# Changing a minibinder against a bacterial ABM domain-containing protein

The binder covers a surface of its target, a bacterial ABM domain-containing protein, where helices and neighbouring loops meet a short stretch of strand. Nonpolar side chains lie there among charged groups and exposed backbone. The binder, 93 residues long, faces this surface with its second and third helices and nearby loops.

Target sequence: MKYGQIFTYKLELDSKEEYIKQFVDPFAETISKAKGLISKVWMADFDNQFSSFYLWETKEDMNAFMATPEIDVVAHLPFLKDLKIVAIPVVDEASKITRGI

Starting binder: NEEEEEELEERVEEIFERAEERLRAKAEENGVSEERFEQVFAKIKRIGREFVKLFKKAGFSVETILKLLRAFLRRIMRSYVENGFSLNFDFND

All structures and outcomes here are model predictions, so experiments might show different effects on binding. Each design is compared with the baseline, the best design up to that point, and every change is made in the binder.

## Design 1: F55Y

Binder F55, in helix 2, rests against target P26 and L77. What happens when its ring gains a hydroxyl?

Result: The design is superior by the score and becomes the baseline. Y55 keeps both contacts, reaches target F27 and hydrogen-bonds to the backbone of target Q22. Tyrosine probably suits this spot because it adds a polar anchor while preserving the ring's packing.

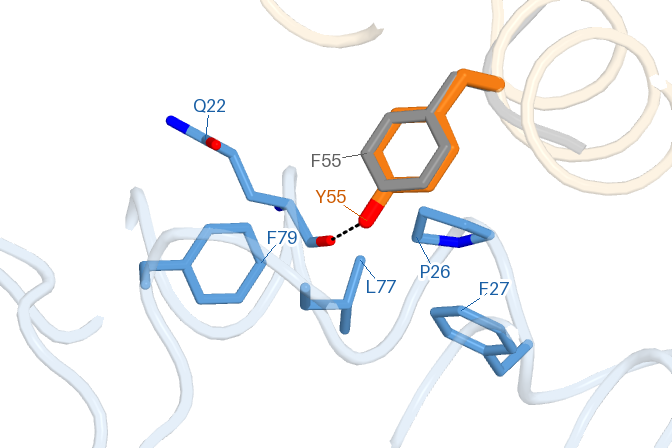
F55Y beside target Q22, P26, F27 and L77, with the old side chain gray, the new one orange and target residues blue. Dashes in these pictures mark polar contacts in a single prediction; only those that persist from model to model count as bonds in the text.

## Design 2: E50Q+L54K

In helix 2, binder E50 touches target P69, V73 and the similarly charged E70, while binder L54 meets target P26, F27, E70 and V73. How do glutamine and lysine compare?

Result: By the score, this pair is far inferior, and it is dropped. The binder cannot be placed with confidence. A charge in leucine's largely nonpolar surroundings may be responsible, but neither change is tested alone.

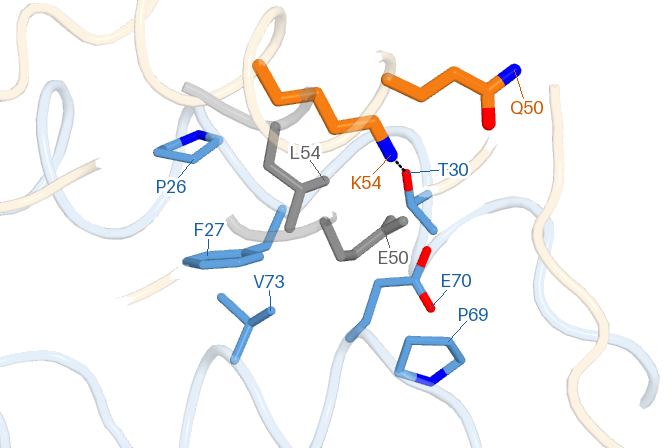
E50Q+L54K with target P26, F27, P69, E70 and V73.

## Design 3: F51L+F60H

Binder F51, in helix 2, lies against target V73 and L77, and the binder's loop residue F60 touches target K21 and Q22. What follows when they become leucine and histidine?

Result: The design is far inferior by the score, so the baseline stands. No reliable bound arrangement emerges, leaving no contacts to show which change is responsible.

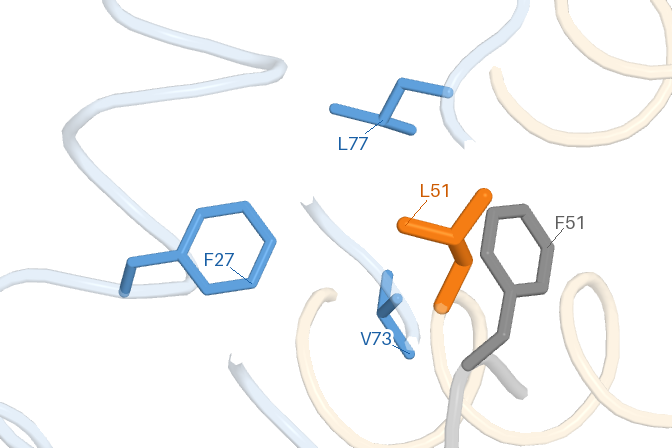
F51L with target F27, V73 and L77.

## Design 4: F60H

What does histidine do by itself in place of binder F60, the loop residue against target K21 and Q22?

Result: This change is superior by the score and is carried forward. H60 retains both neighbours and adds a hydrogen bond to the backbone of target K21, a likely benefit of a ring bearing nitrogen. That points to F51L, alone or through the pairing, as the trouble in design 3.

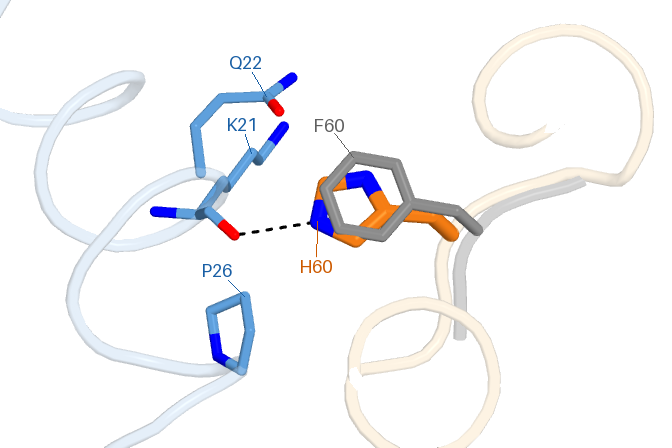
F60H with target K21, Q22 and P26.

## Design 5: F51R

Binder F51 contacts target V73 and L77 from helix 2. How does a long, positively charged arginine fare there?

Result: Arginine is far inferior by the score and is discarded. The prediction settles on no dependable pose, plausibly because these hydrocarbon neighbours cannot compensate a charge for the water it loses.

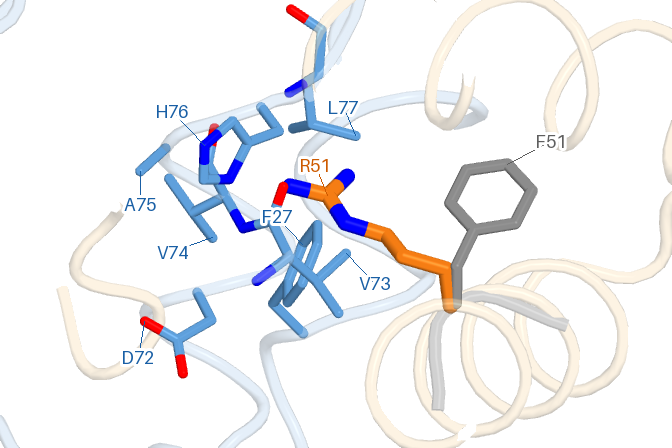
F51R laid onto the earlier design's pose, with target F27, D72, V73, H76 and L77.

## Design 6: Y55L

In helix 2, binder Y55 touches target Q22, P26, F27 and L77 and bonds to the Q22 backbone. What is the effect of leucine here?

Result: The design proves far inferior by the score, and Y55 stays. The binder's placement becomes uncertain. Leucine is hydrophobic but lacks both ring and hydroxyl, suggesting that this site needs tyrosine's reach and shape.

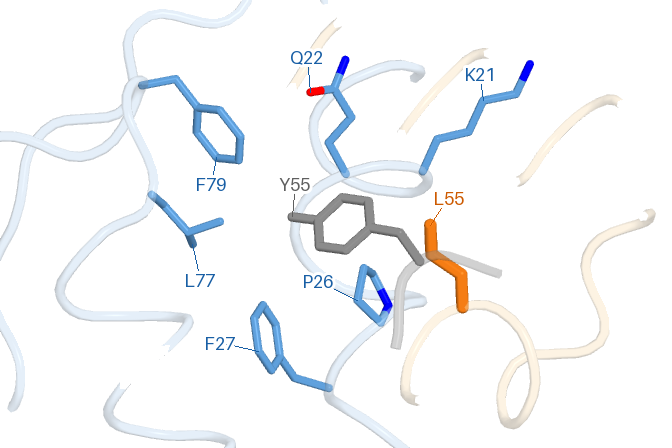
Y55L with target Q22, P26, F27 and L77.

## Design 7: I47L+F51L+F72L

Binder I47 and F51 in helix 2 and F72 in helix 3 all touch target V73, and respectively target D72, L77 and H76. What if all three become leucine?

Result: The trio is inferior by the score and is not kept. The pose shifts: L47 and L51 touch only target V73, and L72 meets target F79. Binder E50 loses target P69 and E70, which binder L54 and K57 pick up, and binder H60 bonds to the target P26 backbone. The altered shapes seem to seat the binder less favorably despite these gains.

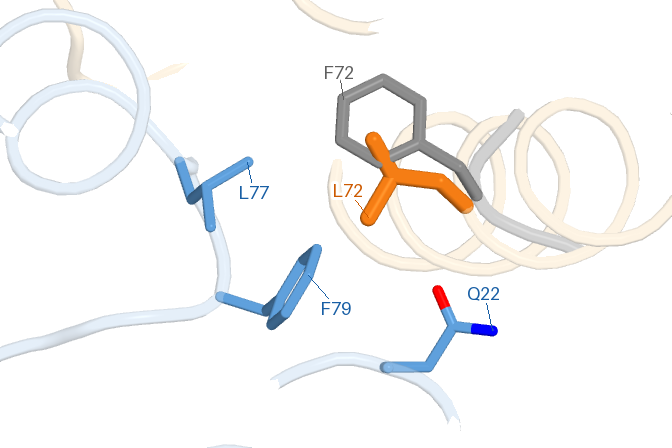
F72L with target Q22, L77 and F79, the old binder laid onto the new pose.

## Design 8: F89I

Binder F89 leans on target H76 from a loop. How does branched isoleucine compare with the ring?

Result: The two are about level by the score, and the baseline keeps F89. I89 still touches target H76, so this contact apparently does not require an aromatic side chain.

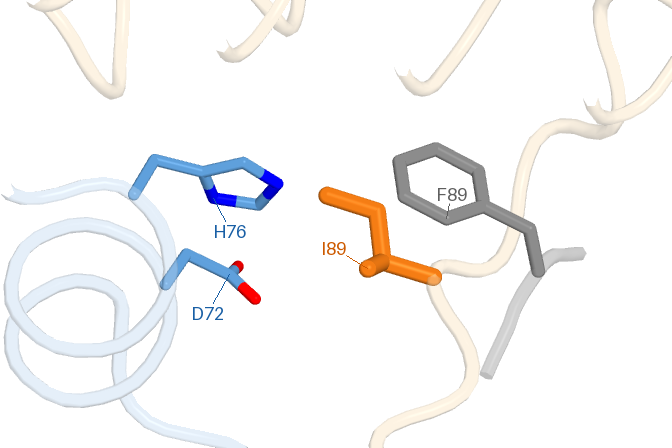
F89I with target D72 and H76.

## Design 9: I76L

Binder I76, in helix 3, also meets target H76. What comes of moving its branch point by changing it to leucine?

Result: The score is essentially unchanged, and the change is not adopted. L76 makes the same contact, as might be expected from a side chain of equal size and similar chemistry.

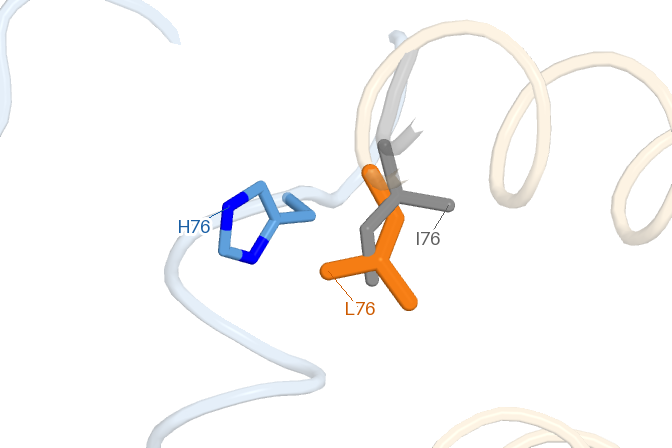
I76L with target H76.

## Design 10: A58H+I76Q

Binder A58, in helix 2, sits against target D25 and P26, while binder I76, in helix 3, touches target H76. What do histidine and glutamine do in their places?

Result: Together they are far inferior by the score, and both are dropped. No trustworthy pose is found. Histidine may crowd a space that fits alanine, or glutamine may weaken nonpolar packing; the pair cannot separate these explanations.

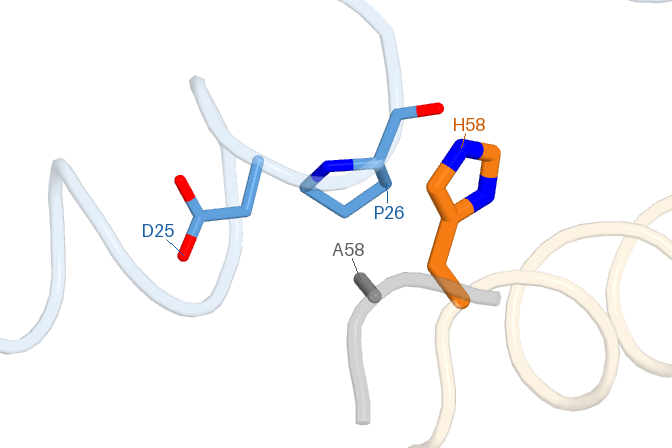
A58H with target D25 and P26.

## Design 11: K57R+L68K

Binder K57, in helix 2, forms a salt bridge with target E29. Binder L68, in helix 3, only grazes target Q22 and P78. How does the design respond to arginine and lysine?

Result: It is inferior by the score, leaving the baseline in place. R57 keeps the bridge and adds a hydrogen bond to target T30. K68 brushes only target Q22, and binder H60 loses its packing there. A charge at position 68 may outweigh the added bond, though neither change is isolated.

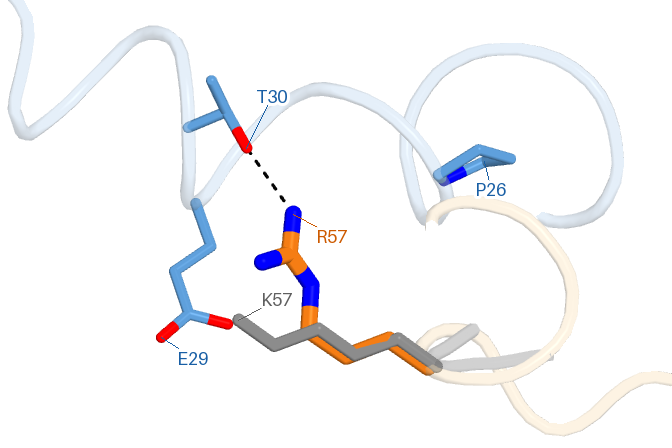
K57R with target P26, E29 and T30.

## Design 12: L68D

What happens when binder L68, in light contact with target Q22 and P78 from helix 3, becomes aspartate?

Result: By the score, aspartate is far inferior, so L68 remains. D68 skims the same two residues, and the contacts do not explain the drop. Together with design 11, this suggests that either charge is unwelcome, perhaps because leucine supports the binder's own fold.

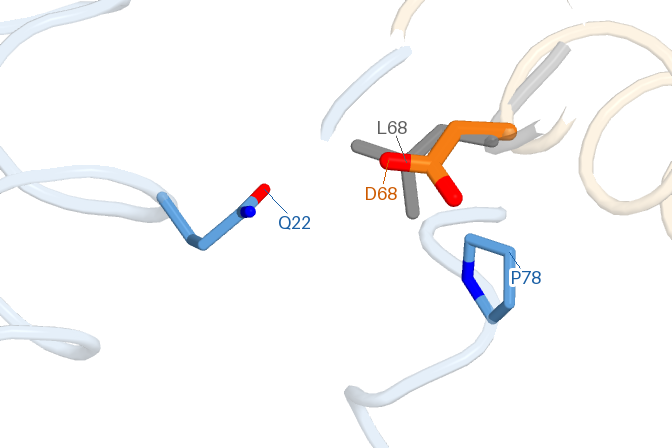
L68D with target Q22 and P78.

## Design 13: F51I+T64H

Binder F51, in helix 2, touches target V73 and L77, whereas binder T64, in helix 3, scarcely reaches target Q22. Where do isoleucine and histidine leave the design?

Result: It roughly ties with the baseline by the score and is not carried forward. I51 keeps only target V73, and H64 hydrogen-bonds to target Q22. Binder L68 and R75 gain packing around target P78, while binder E50, L54 and F72 lose some elsewhere. The gains and losses may cancel.

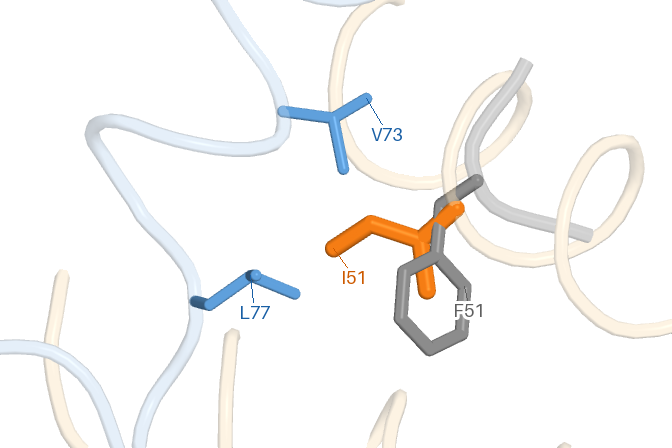
F51I with target V73 and L77.

## Design 14: I76M+S79T

In helix 3, binder I76 rests on target H76, which binder S79 just brushes. What do methionine and threonine bring?

Result: The pair is superior by the score and enters the baseline. M76 and T79 meet target H76 much as their predecessors do, and binder E50 stops packing against target E70. Flexible methionine might fit the histidine ring better, but the contacts offer no clear explanation or way to divide the credit.

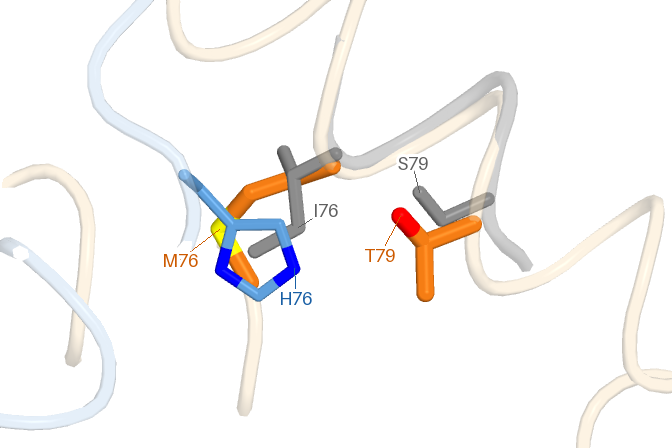
I76M+S79T with target H76.

## Design 15: I47T+F72V

Binder I47, in helix 2, contacts target D72 and V73, and binder F72, in helix 3, contacts target V73 and H76. How do the smaller threonine and valine perform?

Result: This design is superior by the score, and both changes are kept. T47 retains its neighbours and hydrogen-bonds to target D72, while V72 meets target H76 and L77. Binder L68 settles against target P78 and binder E50 regains target E70, though binder L54 loses target V73. A hydroxyl facing aspartate and reduced bulk may both help.

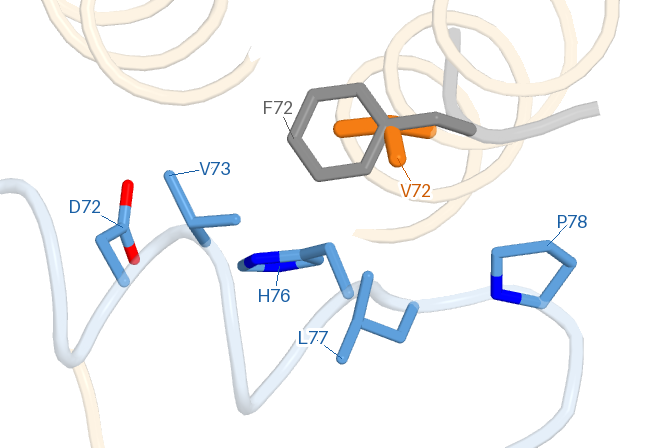
F72V with target V73, H76, L77 and P78.

## Design 16: E50D+L54F+N92S

In helix 2, binder E50 touches target P69, E70 and V73, and binder L54 touches target P26, F27 and E70. The binder's loop residue N92 bonds to the backbone of target I85. What follows from aspartate, phenylalanine and serine, respectively?

Result: The combination is far inferior by the score and is set aside. D50 keeps only target P69. F54 spreads across target F27, T30, P69, E70 and V73 but leaves P26. S92 loses the backbone bond, and binder F89 leaves target H76. The losses may outweigh the ring's wider coverage.

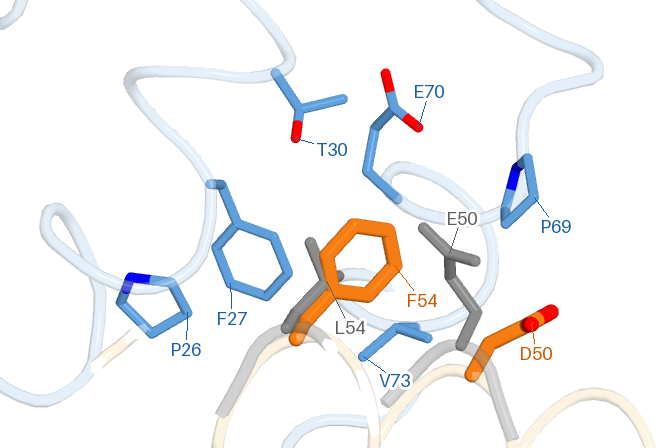
E50D+L54F with target P26, F27, T30, P69, E70 and V73.

## Design 17: K43R+F51A+F89H

In helix 2, binder K43 has no consistent target partner and binder F51 touches target V73 and L77. Binder F89, in a loop, meets target H76. What if they become arginine, alanine and histidine?

Result: By the score, the design is superior, making it the baseline. R43 still lacks a steady partner, A51 touches only target V73, and H89 grazes target D72. Binder V72 also loses target L77. These thinner contacts do not explain the gain, but they show that the ring at position 51 is dispensable in this setting.

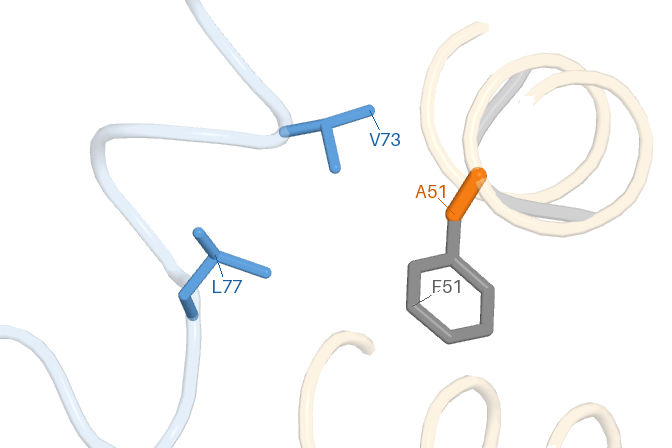
F51A with target V73 and L77.

## Design 18: A71E+R75A

In helix 3, binder A71 touches target P78. Binder R75 lies against target H76 and hydrogen-bonds to the backbone of target A75, L77 and L80. What is the effect of glutamate at 71 and alanine at 75?

Result: The pair is inferior by the score and is not retained. Both positions keep their packing partners, but arginine's bonds vanish, as does the bond from binder N92 to target I85. Losing these anchors is the likely cost, although the glutamate may contribute.

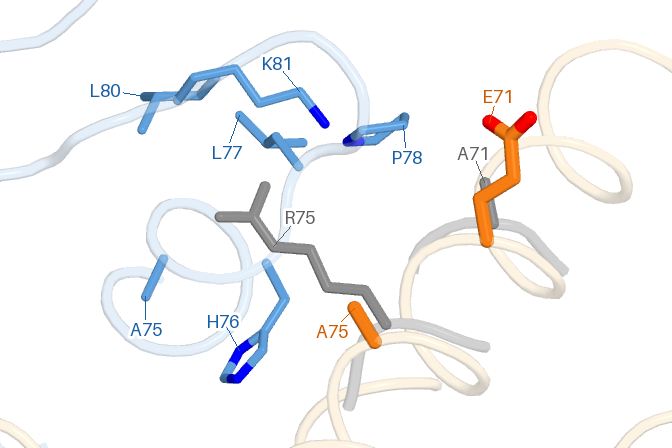
A71E+R75A with target A75, H76, L77, P78 and L80.

## The best design and what this target wants

Design 17 is the best overall and is far superior to the start by the score, with a confidently predicted interface. It carries K43R+I47T+F51A+F55Y+F60H+F72V+I76M+S79T+F89H.

Final binder: NEEEEEELEERVEEIFERAEERLRAKAEENGVSEERFEQVFARIKRTGREAVKLYKKAGHSVETILKLLRAVLRRMMRTYVENGFSLNHDFND

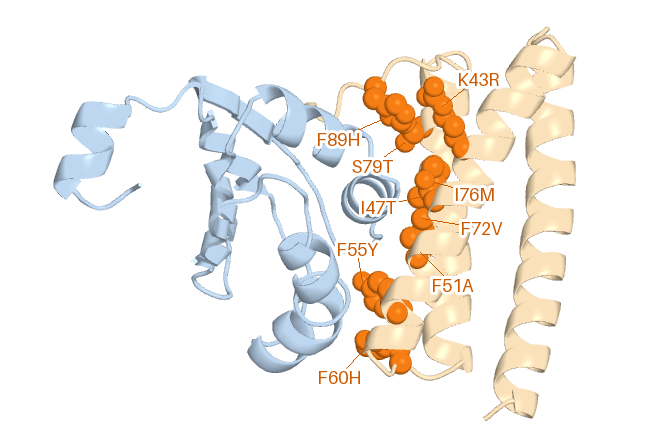
The whole final complex, with the target pale blue, the binder pale orange and side chains that differ from the start as orange spheres.

The predictions favor nonpolar packing combined with hydrogen bonds to the target's backbone. The clearest evidence is for binder Y55 and H60, polar rings that each help as single changes and bond to target Q22 and K21, respectively. Binder R75 and N92 add further backbone anchors, binder T47 bonds to target D72, and binder K57 pairs with target E29, although the evidence for these comes from combined changes.

Between the anchors, the favored binder has leucine at 54 and 68, alanine at 58 and 71, valine at 72 and methionine at 76, with F91 covering target M66, A75 and I85. Binder position 89 tolerates variety. Position 51 follows no simple size rule: phenylalanine, isoleucine and alanine are each accommodated in some setting, while both designs with leucine are inferior.

The predictions argue against arginine at binder position 51, a charge at 68 and leucine at 55. Less directly, they disfavor lysine or a large ring at 54, histidine at 58 together with glutamine at 76, and shortening the side chains at 75 and 92 that reach the target's backbone.